# A minibinder against the strand and loop surface of toxin YoeB

The binder covered a surface of the Bacteroidota toxin YoeB where hydrophobic side chains on the β-strands lay among lysines and arginines, bordered by loops and helices. The binder, an 86-residue minibinder, met this surface with its third and fourth helices.

Target sequence: MAKQIVWSARAHTDRKHILEYWANRNRSKTYSRKLNRLFNEAVQLVAIHPKIGKKTSKEHTRIKIVRDYFVIYEETESEIHILTIWNSHQDPENLEWEF

Starting binder sequence: KIKVSEAKLALMRRLLERAGFGGADFLVRWLENAEDGAEFDRAADAIDRFLGRQFMRGKLTLEEFQELHDVGFDIIDDNRRERARQ

Predicted complex (target, then binder):
Amino acid sequence: MAKQIVWSARAHTDRKHILEYWANRNRSKTYSRKLNRLFNEAVQLVAIHPKIGKKTSKEHTRIKIVRDYFVIYEETESEIHILTIWNSHQDPENLEWEF
Amino acid sequence: KIKVSEAKLALMRRLLERAGFGGADFLVRWLENAEDGAEFDRAADAIDRFLGRQFMRGKLTLEEFQELHDVGFDIIDDNRRERARQ
């Protein structure tokens, strides 16, 4: 039974910025659409199997890899909260995760 | 040239073999031999997508997927830290 997916305001903004970055960089929405499908597929998999993500130091919080991004989510009894999406390669200062 | 921990690569190979996917070693070799960040990213993605497909087909248990995904994360995270230093 799949848990409900809830996108935080931050995760929604992160996803939007990532997709806009690729559309602008490529001058085409082709990869942005593919990447968006991959994000959707990953969160649907997590909704069915919440424990597939890598455990973090924060209780109930896990990471699912999607391409070169980390999708950070939290599991509650009935919901999966998508907390943020981080680029695995771009910001050394953001590499200091509390997870 | 991308440096990846030999110990982590060996662990991924052992986990794949124990799960019955020793034939997927070519993906680990691709990752090991990646010459730049773009190639490393493509190889890492191929491994993740392979694992997801086998899990959805019921060919990997949850525990097997978790172990492989965790090693994959550690390898990707090592590469992230190394690229940040360059």

All structures and effects on binding described here were computed, and none was tested by experiment. Each variant was made from the current lead, the best design up to that point, and compared with it. Mutations always refer to the binder.

## The K51–I52 loop and the central strands

L62W was predicted to bind worse than the starting design. On binder helix 4, L62 had rested against the target's loop residues K51 and I52. The tryptophan variant could not be placed reliably, so its contacts were unknown, although the indole ring may have been too bulky for a site that accommodated leucine.

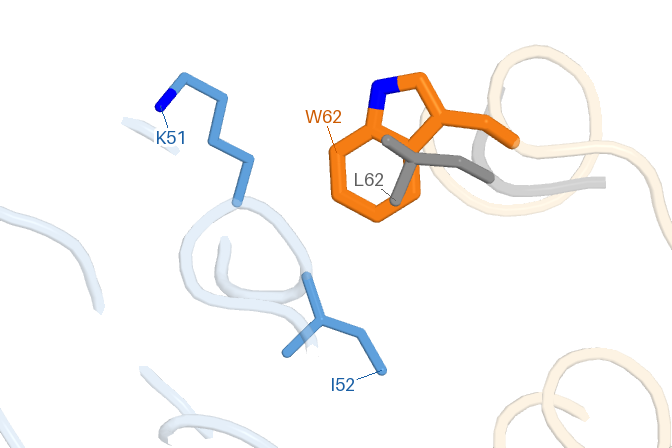
L62W beside target K51 and I52, with the old side chain in gray, the new one in orange and target residues in blue. The close-ups each come from a single predicted structure, whose polar contacts are dashed; the text goes by what most predictions agree on, which may be fewer bonds.

G52D/D77M was predicted to bind far better and became the current lead. Neither original residue had made a steady contact with the target. On helix 3, the new D52 formed a salt bridge with target K64, while on helix 4, M77 lay against target F70 and F99. Nearby, binder R80 gained hydrogen bonds to target S88 and H89, binder R83 lost its bond to H89, and binder I76 lost contact with F70.

Both substitutions made chemical sense: one set a carboxylate beside a lysine, and the other replaced a charge with a flexible, nonpolar chain next to aromatic rings. Because they arrived together, their contributions could not be separated.

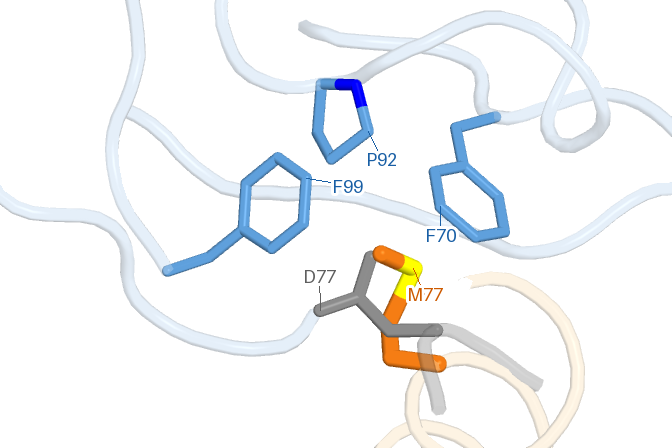
D77M with target F70, P92 and F99.

## The H89 loop and the patch around F70

With D41H, predicted binding was worse. D41, on binder helix 3, had sat near the like charge of target D68 while hydrogen bonding to target H89. Histidine removed that charge pairing but only leaned on H89. Binder R80 also shifted, trading its bonds to target S88 and H89 for bonds to the backbone of H89 and Q90, and binder M77 reached target W86. The original hydrogen bonds may have been worth more than the relief from repulsion.

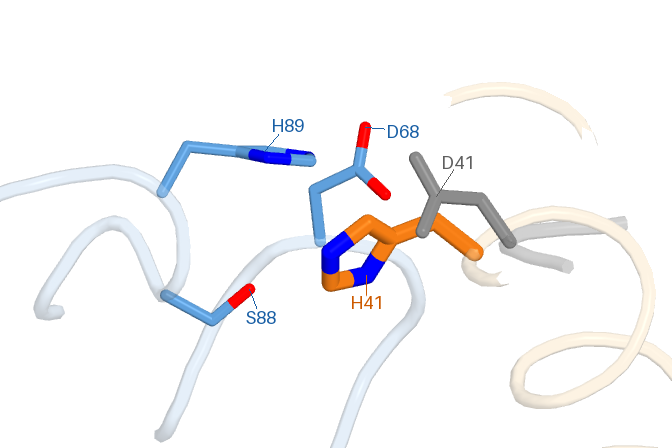
D41H with target D68, S88 and H89.

F73E gave far worse predicted binding. From the middle of helix 4, the phenylalanine had touched target K54, I63, I65, F70 and F99. No dependable binding arrangement emerged for the glutamate variant. The likely cause was the loss of a broad nonpolar contact, along with the cost of burying a charge among hydrophobic side chains.

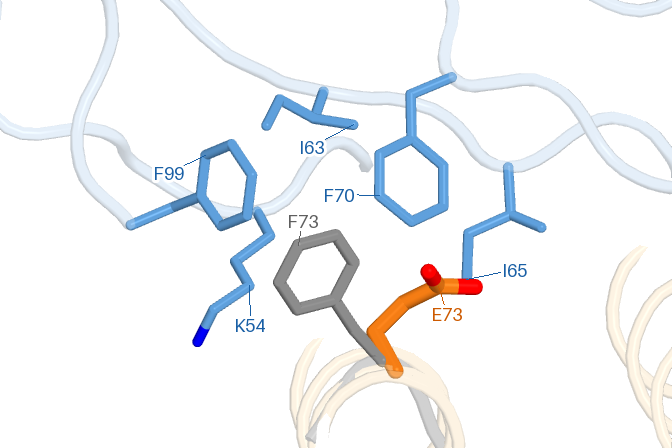
F73E, overlaid on the earlier design's pose, with target K54, I63, I65, F70 and F99.

## The surface from L45 to I52

The pair D45E/F55W was also predicted to bind far worse. On binder helix 3, D45 had formed a salt bridge with target R67, and F55 had fitted against target L45, H49 and I52. Both mutations preserved chemical character while adding size, which suggested that at least one site had little room to spare. The variant's placement was too uncertain to show which.

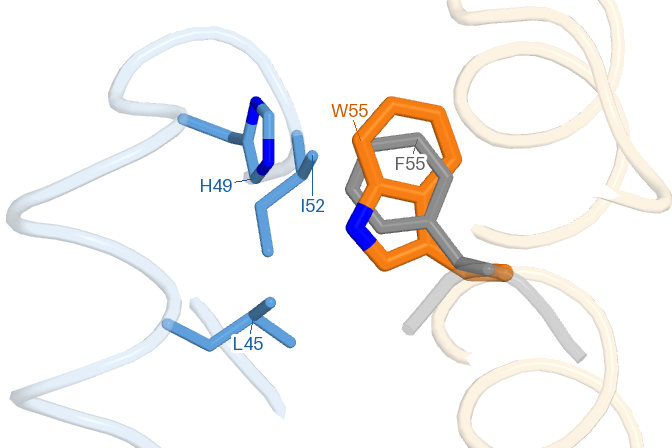
F55W with target L45, H49 and I52.

D52L/F65V was expected to bind far worse than the current lead. L52 touched target L45 but gave up the salt bridge to target K64, while V65 on helix 4 still reached target I52 with a smaller side chain. Binder D45, D48 and F55 lost their packing against target R67, I65 and L45, respectively. Helix 3 thus seemed less well seated, and either mutation could have been responsible.

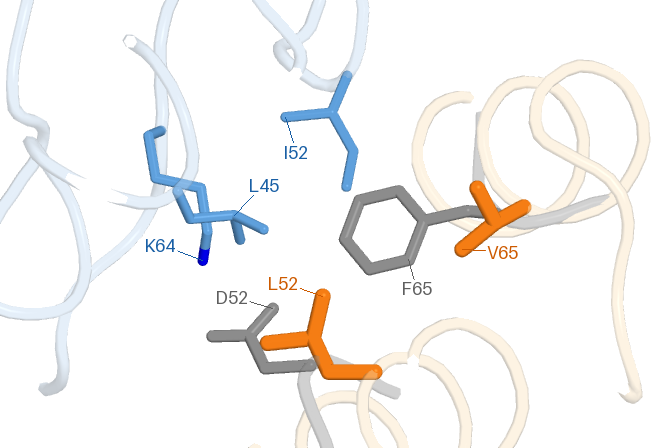
D52L/F65V with target L45, I52 and K64.

For Q66Y, the prediction was far worse binding. The glutamine on helix 4 had hydrogen bonded to the backbone of target K51. Modeling left the variant's position unresolved, but a rigid aromatic ring probably could not reproduce the reach and angle of a slender amide.

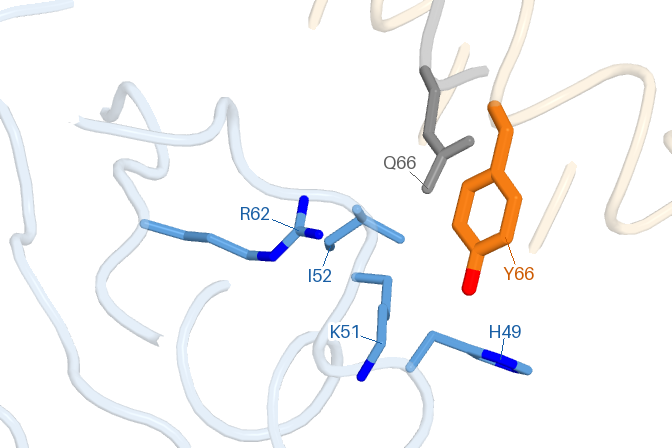
Q66Y with target H49, K51, I52 and R62.

## The charged and polar rim

D70K/R80K was predicted to bind far worse. On helix 4, K70 still touched target K54, now with a matching positive charge, and the salt bridge from binder D74 to K54 disappeared. R80 had formed a salt bridge with target D68 and hydrogen bonds to target S88 and H89. Of these bonds, lysine kept only the one to H89, while resting against S88 and P92. New contacts from binder M77 to target L95, and from binder R81 to target P92 and E96, apparently did not compensate. Neither mutation was tested alone.

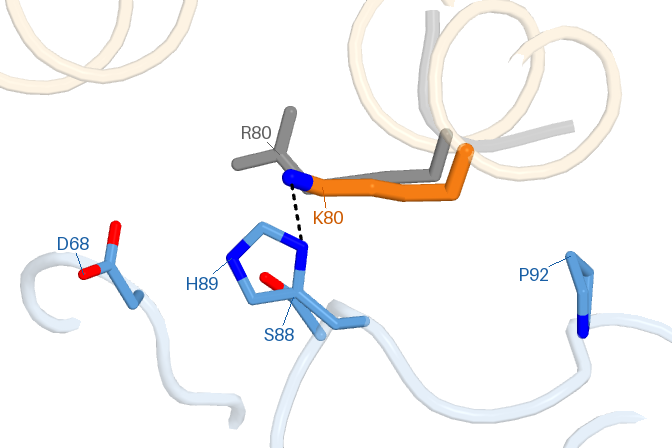
R80K with target D68, S88, H89 and P92.

Predicted binding was likewise far worse for D45E/I76V. E45 preserved both the packing and the salt bridge with target R67. On helix 4, the shorter V76 no longer reached target I65, and binder H69 lost its hydrogen bond to the I65 backbone. These losses pointed toward the valine, but D45E had now appeared in two unfavorable pairs and could not be cleared.

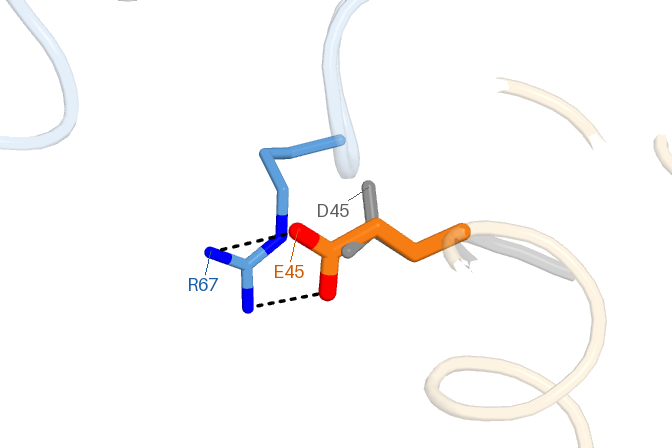
D45E with target R67.

D48N was predicted to bind far better and was carried forward with G52D/D77M as the current lead. On helix 3, asparagine kept the contact with target I65 but gave up the aspartate's salt bridge to target K64, so the contacts alone did not explain the gain. One possibility was that binder D52 already satisfied K64, and a neutral amide was easier than a second carboxylate to shield from water beside I65.

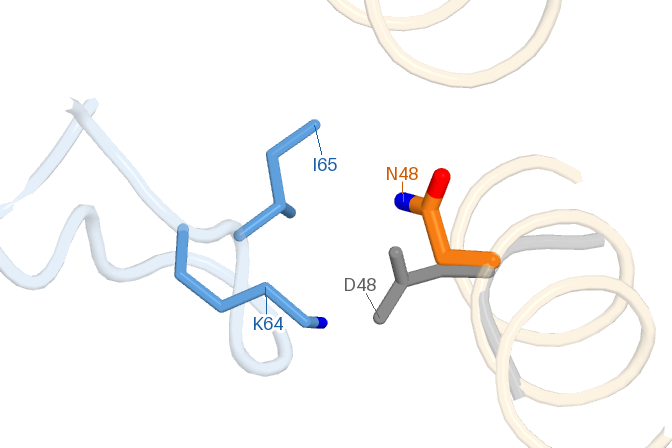
D48N with target K64 and I65.

R80Y made the modeled binding far worse. Tyrosine still lay against target S88 and H89, but it made neither the hydrogen bonds to them nor the salt bridge to target D68. Filling the space seemed insufficient at this loop, whose polar groups suited the charge and multiple hydrogen bond donors of arginine.

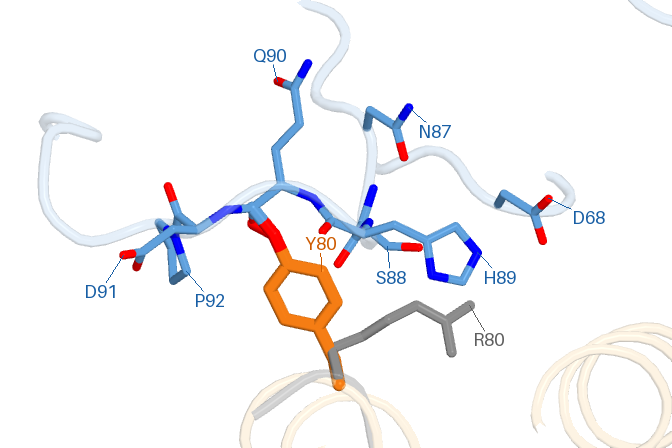
R80Y with target D68 and the stretch from N87 to P92.

D74Y left predicted binding about the same and was not kept. On helix 4, the salt bridge to target K54 gave way to a hydrogen bond and packing with the same lysine. Tyrosine can engage both the amine and the hydrocarbon stem of a lysine, which may have made this an even exchange.

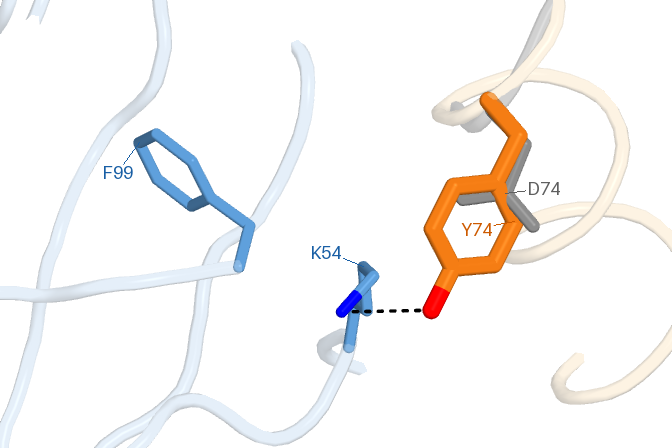
D74Y with target K54 and F99.

## The strand at K64 and I65

I76N was predicted to bind far worse. In the current lead, the isoleucine touched both target I65 and F70, whereas asparagine reached only F70. Binder F73 and M77 also lost target F99, although M77 gained target P92 and L95, and binder R81 gained P92. As with the earlier valine, contact with I65 was lost, suggesting that this position needed a nonpolar side chain of sufficient length.

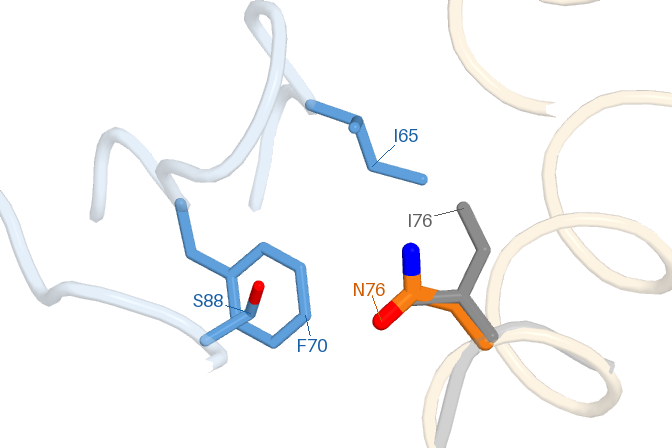
I76N with target I65, F70 and S88.

For N48R/Q66A, the models indicated far worse binding. R48 stayed against target I65 but brought a positive charge close to target R67. A66 only grazed target K51 and I52 and could not make the glutamine's hydrogen bond to the backbone. Binder D41 also lost its bond to target H89. Repulsion, the missing bonds or both could have accounted for the result.

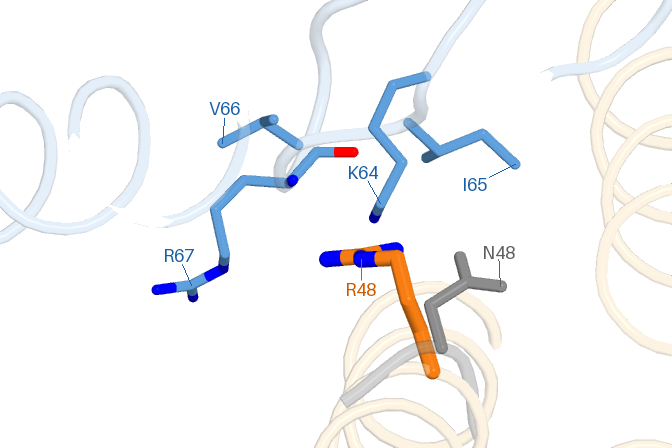
N48R with target K64, I65, V66 and R67.

## Binder helix 1

L11R was predicted to bind about as well as the current lead, which stayed in place. Neither leucine nor arginine at this helix 1 position made steady contact with the target, consistent with a site outside the interface.

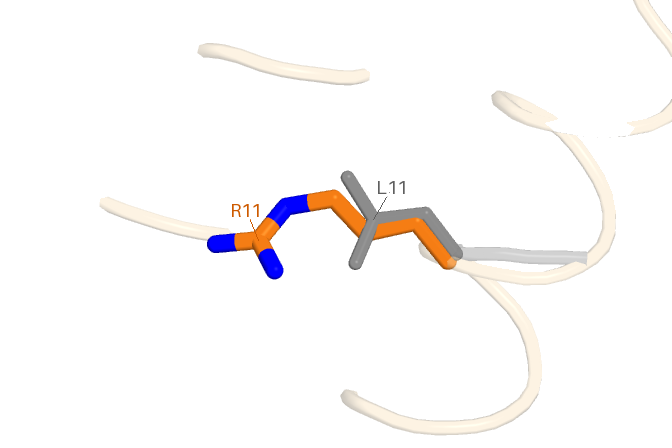
L11R, with no target residue close enough to be drawn.

## From the strands to H89 and P92

D41F/M77I was expected to bind worse. F41 lay against target R67, D68 and H89 but lacked the aspartate's hydrogen bond to H89. I77 retained target F70 and F99 and added P92. Binder R80 and A84 gained contacts with target P92 and D91, respectively, yet R80 lost its salt bridge to D68 and its hydrogen bond to S88. The exchange of polar bonds for packing resembled D41H, though a contribution from M77I could not be excluded.

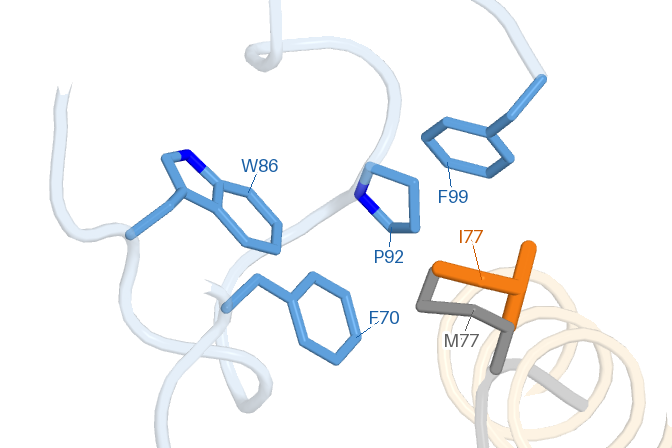
M77I with target F70, W86, P92 and F99.

G72L/R83E was predicted to bind better and became the current lead. On helix 4, L72 reached target I65, where glycine had made no steady contact. E83 hydrogen bonded to target H89, which arginine had only brushed. Binder N48 gained hydrogen bonds to target K64 and the I65 backbone, and binder M77 gained target P92. In exchange, binder F73 and M77 lost target F99, and binder R80 lost its salt bridge to target D68. Added packing, leucine's greater preference for helices and the new hydrogen bonds were all plausible contributors, but neither mutation was isolated.

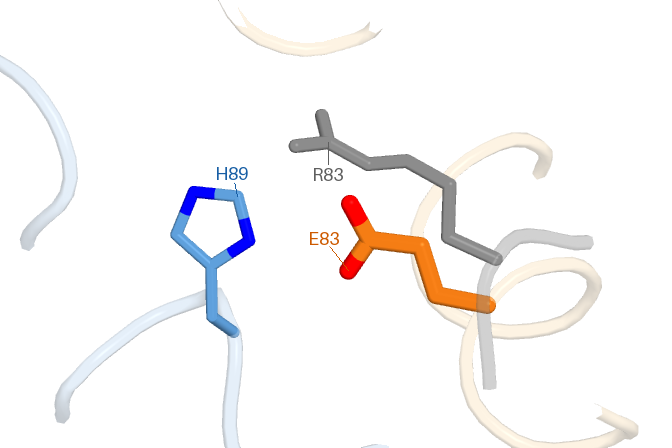
R83E with target H89.

## The interface as a whole

The best design overall carried D48N/G52D/G72L/D77M/R83E. It was predicted to bind far better than the starting design, and its interface was modeled with confidence.

Final binder sequence: KIKVSEAKLALMRRLLERAGFGGADFLVRWLENAEDGAEFDRAADAINRFLDRQFMRGKLTLEEFQELHDVLFDIIMDNRREEARQ

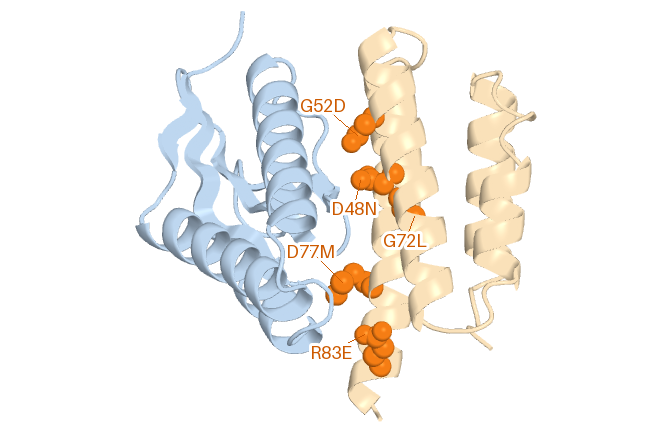
The whole final complex, with the target in pale blue, the binder in pale orange and side chains that differ from the start as orange spheres.

The predictions favored a nonpolar face on binder helix 4, with aromatic F73 and aliphatic L72, I76 and M77 covering the target around I65 and F70. Binder F55, M56, L62 and F65 covered a second patch around target L45 and I52. Polar replacements at 73 and 76 were strongly disfavored, and variants with tryptophan at 55 or 62 also fared worse, though only the latter was tested alone.

Around these patches, the models preferred specific polar partners: binder D41 and E83 for target H89, D45 for target R67, D52 for target K64, Q66 for the target K51 backbone, and R80 for target S88 and H89. Position 74 accepted either aspartate or tyrosine against target K54. Position 48 did best with neutral asparagine despite its basic surroundings. The predictions argued against pairing every target charge with as many acids as possible, and against trading hydrogen bonds at 41, 66 or 80 for aromatic bulk. More tentatively, since the evidence came from paired mutations, they favored keeping new positive charges away from target K54 and R67.